Nanobody variants against a bacterial single-stranded DNA-binding protein

Target, bacterial single-stranded DNA-binding protein: MLNRVILVGRLVQDPEIRYTQSKGDAVASFTLAVNRPFLNQQGGRDADFINIVTWRRQAENCSQYLKKGSLVAVSGRLQVRSYDDSQGIRRKVAEVVADEVSFLDRPRSSTEETVGPDSFPGDEMTVNEDDIPF

Starting nanobody, numbered sequentially rather than by an antibody scheme: QVQLQESGGGLVQAGGSLRLSCAASGTTISNNRVGWYRQAPGKEREFVATILGNRSPFYADSVKGRFTISRDNAKNTVYLQMNSLKPEDTAVYYCAVFPLRDGDKDYWGQGTQVTVSS

All structures and effects on binding described here are computed, and none has been tested experimentally.

1. R55L/Y59L/D106E leaves predicted binding essentially unchanged from the starting design. In the binder's CDR2, R55 lies against target I17 and hydrogen-bonds to the side chain and backbone of target S63, whereas leucine only rests against that serine. Binder position 59 grazes target Q21 with either residue. In CDR3, the salt bridge from D106 to target R57 disappears with the longer glutamate. The contacts do not explain why these losses carry no net cost. The starting sequence remains the working design.

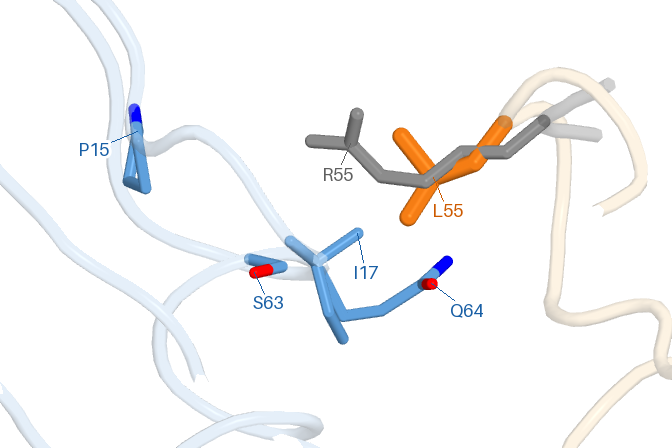
R55L beside target P15, I17, S63 and Q64, with the old side chain in gray, the new one in orange and target residues in blue. These views use one predicted model apiece and draw its polar contacts as dashes; only those that persist from model to model count as bonds in the text.

2. L100N makes the nanobody much less likely to bind, by the model. L100, in the binder's CDR3, sits against E60 on the target helix and makes a backbone hydrogen bond to target N61. With asparagine, the model finds no reliable placement for the binder. The two side chains are similar in size, which suggests that a polar amide is a poor substitute for leucine's nonpolar surface here. L100 stays.

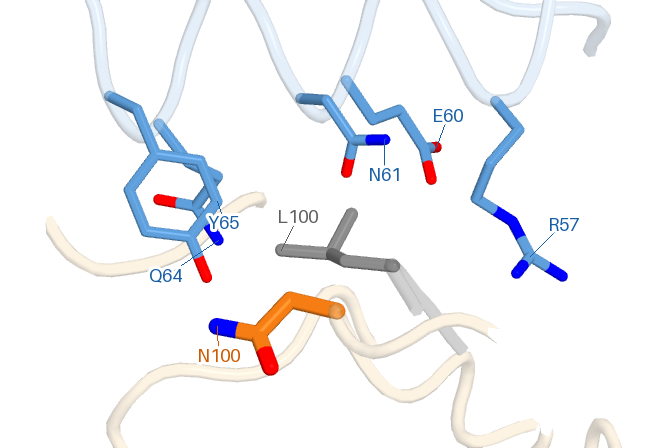
L100N with target R57, E60, N61, Q64 and Y65.

3. R55Y/R101G/D102Y is predicted to be deleterious. In the working design, R55 contacts target I17 and S63, the backbone of R101 hydrogen-bonds to target R57, and D102 only brushes that arginine. The variant's binding geometry is uncertain, so its contacts cannot be read. Glycine may loosen CDR3, but the effect cannot be assigned to any one of the three changes. None is carried forward from this variant.

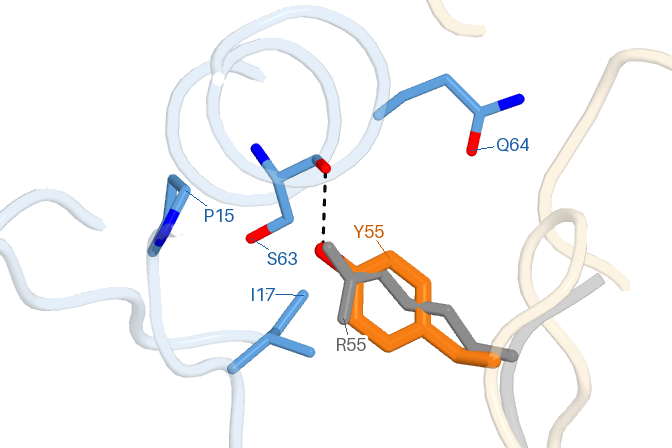
R55Y with target P15, I17, S63 and Q64.

4. For G53P/R55P/R101S, the predicted effect is negative. Proline at binder position 53 in CDR2 makes fuller contact with target Q64 than glycine does, but P55 gives up the arginine's contacts with target I17 and S63. S101 only skims target R57, without the earlier backbone hydrogen bond. Two prolines so close together may also force CDR2 into an unsuitable shape, although the changes are not separated. The working design stays as it is.

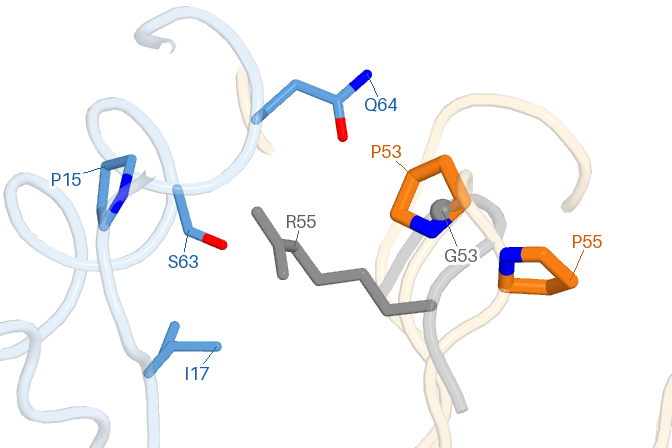
R55P and G53P with target P15, I17, S63 and Q64.

5. G53Q/F58D/D102L sharply reduces predicted binding. Binder G53 and D102 have only marginal contacts, with target Q64 and R57 respectively, while F58 in CDR2 lies across R18 and Y19 on a target strand. The model cannot dock the variant with confidence. Replacing a broad aromatic face with a small, charged carboxylate is a plausible cause, but the other two changes may contribute. All three are dropped.

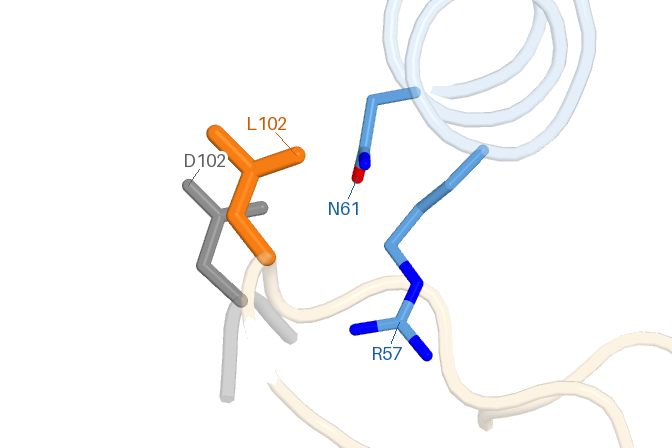
D102L near target R57 and N61, with the variant superimposed on the earlier design's pose.

6. N54R/F58Y/D102Y improves predicted binding. Y102 reaches target R57, N61 and P121, where aspartate hardly meets R57 alone. An aromatic ring offers a broad surface to arginine and amide side chains, which may account for the gain. Binder Y58 preserves the contacts with target R18 and Y19, and position 54 in CDR2 has no consistent partner as either asparagine or arginine. D102Y is the most visible difference, but it is not isolated and also appears in the unfavorable variant 3. All three changes enter the working design.

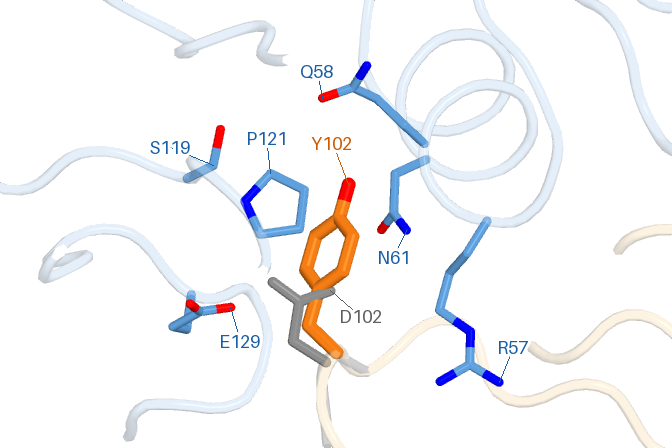
D102Y near target R57, Q58, N61 and P121, with the previous binder superimposed on the variant's pose.

7. L52M/Y59D/F98H is predicted to destabilize the complex substantially. L52 in CDR2 rests against target E60, while methionine makes only glancing contact with target Y19, E60, S63 and Q64. Binder positions 59 and 98 (in CDR3) remain at the fringes of target Q21 and E60, respectively. Elsewhere, Y58 gains a hydrogen bond to the backbone of target Y19, but framework Y37 loses its bond to the backbone of target K23, framework F47 leaves target Q21, and Y102 leaves target N61. Such scattered losses suggest a shift in how the binder sits, with no single change identifiable as the cause. The working design is retained.

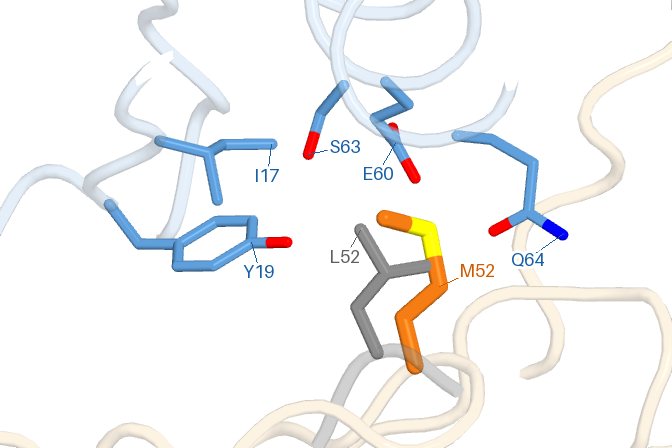
L52M with target I17, Y19, E60, S63 and Q64.

8. R55Y alone is predicted to be beneficial. Tyrosine keeps the arginine's contacts with target I17 and S63, including the hydrogen bond to the serine's backbone, and adds both ring contact and a hydrogen bond to the backbone of target P15. A ring tipped with a hydroxyl seems well suited to this mix of nonpolar side chains and exposed backbone. The neighboring binder R54 now forms a salt bridge with target D14 and hydrogen bonds to the backbones of target S63 and L66. The result in variant 3 therefore probably reflects the accompanying changes or the different background. Y55 joins the working design.

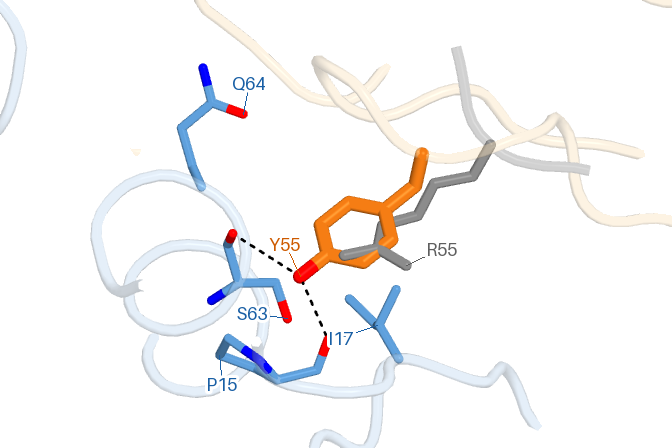
R55Y with target P15, I17, S63 and Q64.

9. With L100F, the predicted effect is strongly negative. In the working design, L100 fits against target E60, Q64 and Y65 and hydrogen-bonds through its backbone to target N61. Phenylalanine contacts target E60, N61 and Q64, but loses both Y65 and the hydrogen bond. Binder L52 also parts from target E60, and Y102 from target N61. The larger ring probably disturbs the fit against the helix, so nonpolar character alone appears insufficient. Leucine is kept.

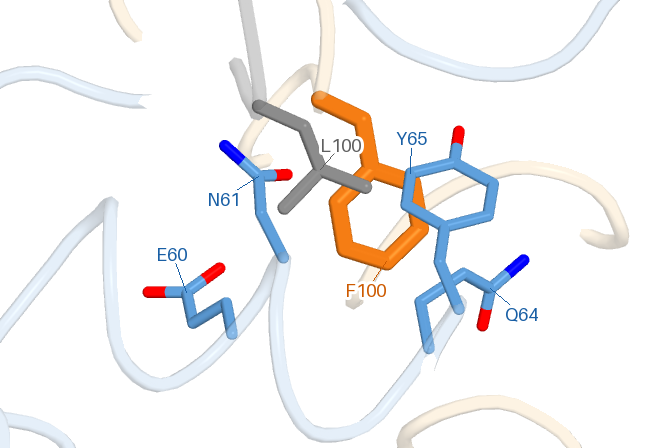
L100F with target E60, N61, Q64 and Y65.

10. F98N is predicted to be highly deleterious. Either residue makes only slight contact with target E60, so the direct contacts do not explain the result. Binder R33 in CDR1 and R54 gain hydrogen bonds to the backbones of target G24 and Q64, respectively. Meanwhile, binder Y37 loses its bond to target K23, L100 loses target Y65, and Y102 loses target R57. F98 may support the shape of CDR3 from within the nanobody, and it stays.

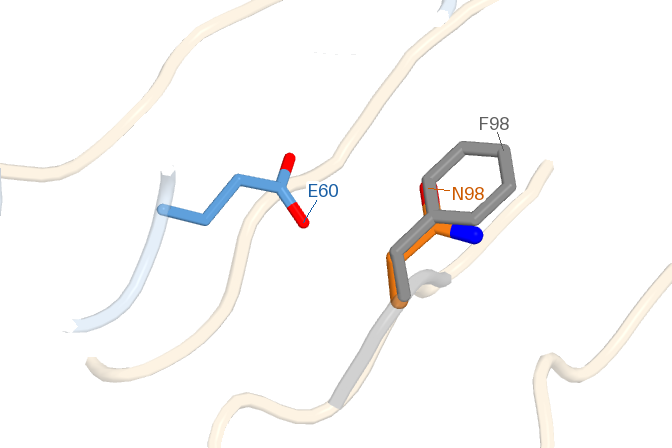
F98N with target E60.

11. After R54S, the binder is less likely to bind, by the model. Serine has no persistent contact with the target, giving up the salt bridge to target D14 and the hydrogen bonds to the backbones of target S63 and L66. It has neither the reach nor the charge of arginine. This single change indicates that R54 contributes when Y55 is beside it, even though it has no partner in variant 6. R54 remains.

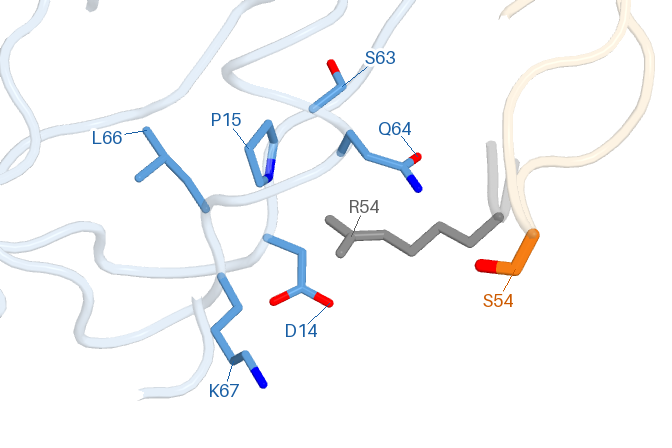
R54S with target D14, P15, S63, Q64, L66 and K67.

12. R101D is predicted to be neutral. Binder position 101 hydrogen-bonds to target R57 through its backbone, and the bond survives the reversal of charge. The side chain's charge thus seems to matter little. Glycine and serine appear here only alongside other changes, in variants 3 and 4, so their own effects remain unknown. The working design keeps R101.

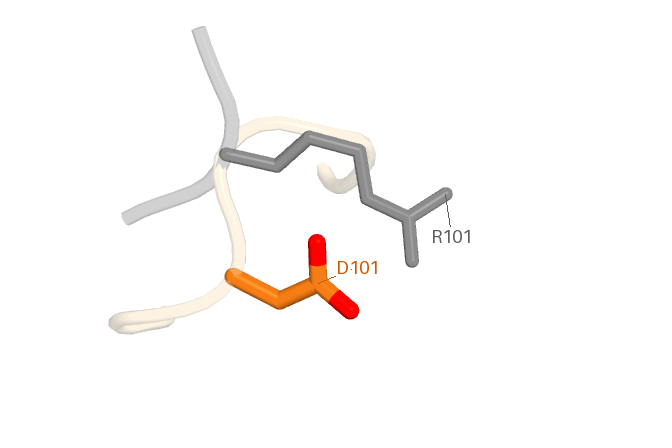
R101D, with no target residue close enough to be drawn.

13. Predicted binding is greatly reduced by Y59L/L100I/D104K. I100 retains the backbone hydrogen bond to target N61 and contacts target N61, Q64 and Y65, but no longer meets E60. In CDR3, K104 keeps the aspartate's backbone bond to target R57 while bringing a positive charge near that arginine. Binder position 59 again just grazes target Q21. Isoleucine's different branching and electrostatic repulsion from lysine are both plausible causes, and this variant cannot distinguish them. It is set aside.

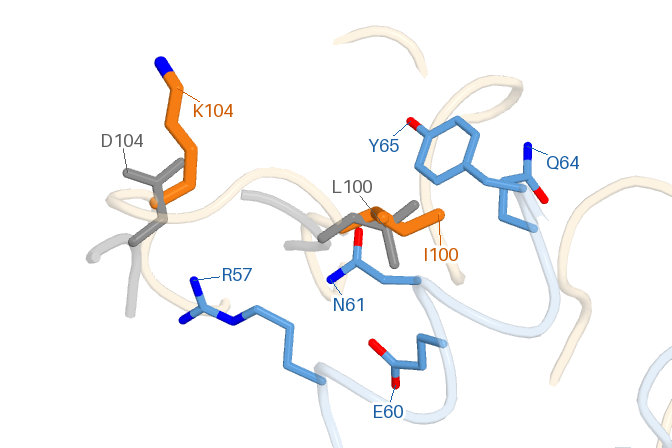
L100I and D104K with target R57, E60, N61, Q64 and Y65.

14. I29V/Y55R/G103S is predicted to destabilize the complex. Binder position 29 in CDR1 stays clear of the target with either residue. Restoring R55 preserves contact with target I17 and S63 but gives up P15, and binder R54 loses its salt bridge and both hydrogen bonds. In CDR3, S103 adds a backbone hydrogen bond to target D118, where glycine only brushes target R57, and Y102 picks up target Q58. Although three residues differ, the CDR2 losses mirror the gains in variant 8 and support the idea that Y55 helps position R54. The changes are not adopted.

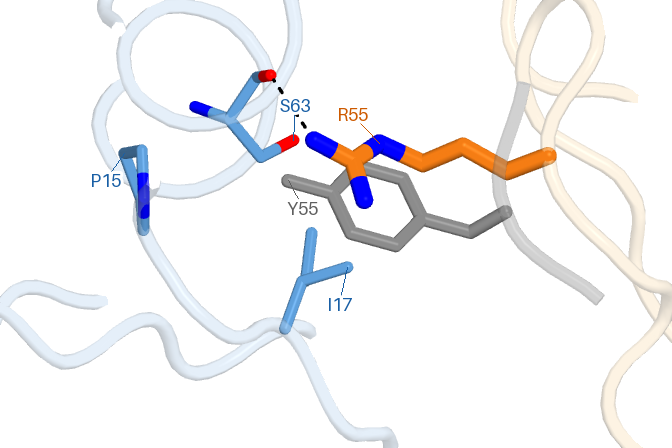
Y55R with target P15, I17 and S63.

15. F98Y has a large negative predicted effect. Like phenylalanine, tyrosine scarcely meets target E60. Binder R33 gains a hydrogen bond to the backbone of target G24, but R101 loses its backbone bond to target R57, and Y102 comes away from target R57 and N61. Taken with F98N, this suggests that CDR3 depends on an entirely nonpolar ring at position 98, where even an added hydroxyl is disruptive. F98 is retained.

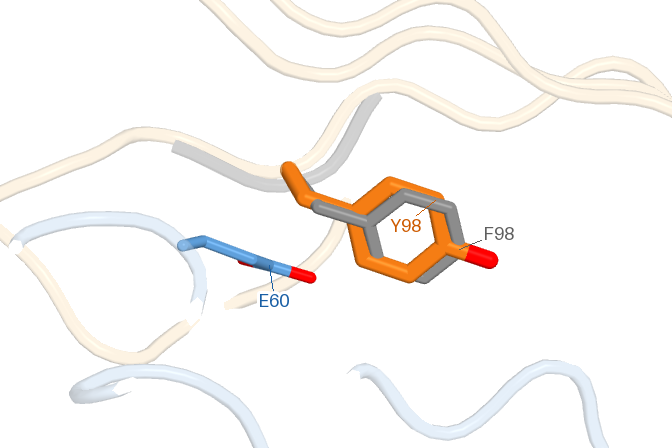
F98Y near target E60, with the previous binder superimposed on the variant's pose.

16. P99G leaves the nanobody far less likely to bind, by the model. Glycine at this CDR3 position keeps the backbone hydrogen bond to target R57, but binder L100 loses its hydrogen bond to target N61, and Y102 loses contact with the same residue. Proline's restricted backbone probably holds these residues against the helix in a way that flexible glycine cannot. P99 stays.

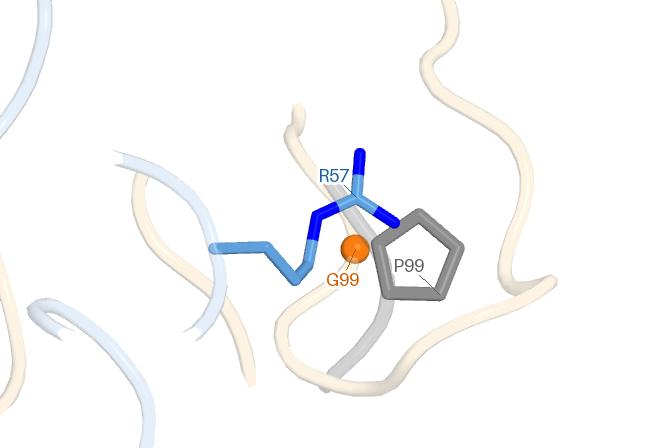
P99G with target R57.

The best design overall is variant 8, carrying N54R/R55Y/F58Y/D102Y. Its predicted binding is much improved over the start, and its interface is modeled with confidence.

Final nanobody: QVQLQESGGGLVQAGGSLRLSCAASGTTISNNRVGWYRQAPGKEREFVATILGRYSPYYADSVKGRFTISRDNAKNTVYLQMNSLKPEDTAVYYCAVFPLRYGDKDYWGQGTQVTVSS

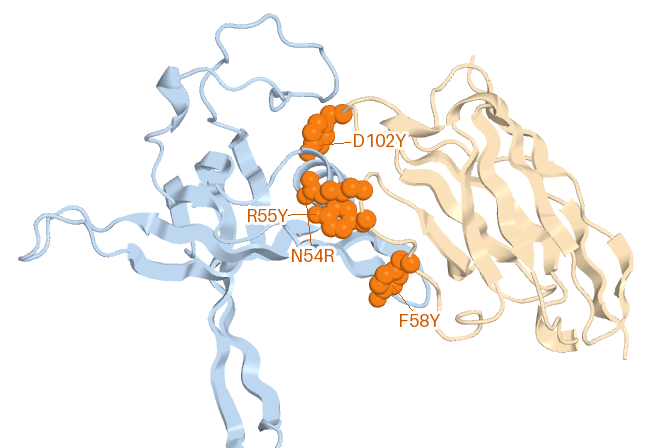
The whole final complex, with the target in pale blue, the binder in pale orange and the side chains that differ from the start as orange spheres.

The predictions favor a binder that holds the target helix from R57 to Y65 with a well-supported CDR3. That means leucine at binder position 100, with F98 and P99 apparently maintaining the loop's shape. Y102 covers target R57 and N61, although its contribution is not isolated. Target R57 also takes hydrogen bonds from the backbones of binder residues 99, 101 and 104, and position 101 accepts either charge. Binder D106 adds a salt bridge to that arginine, but its loss is tolerated in one combination.

In CDR2, the model favors tyrosine at position 55 against target P15, I17 and S63, paired with a long, positive side chain at 54 that reaches target D14 and nearby backbone. L52 against target E60 and an aromatic residue at 58 against target R18 and Y19 are reasonable to keep, though both are varied only in combinations. Binder R33 pairs with target E60, while Y37, F47, T50 and D61 hold the target stretch from Y19 to G24; these five positions are untested.

The changes the predictions most clearly disfavor are a polar or bulkier residue at binder position 100, added polarity at 98, glycine at 99 and a short side chain at 54. Slight contact with the target does not make a position safe to change, since F98 hardly meets it and neither single replacement there is predicted to be tolerated.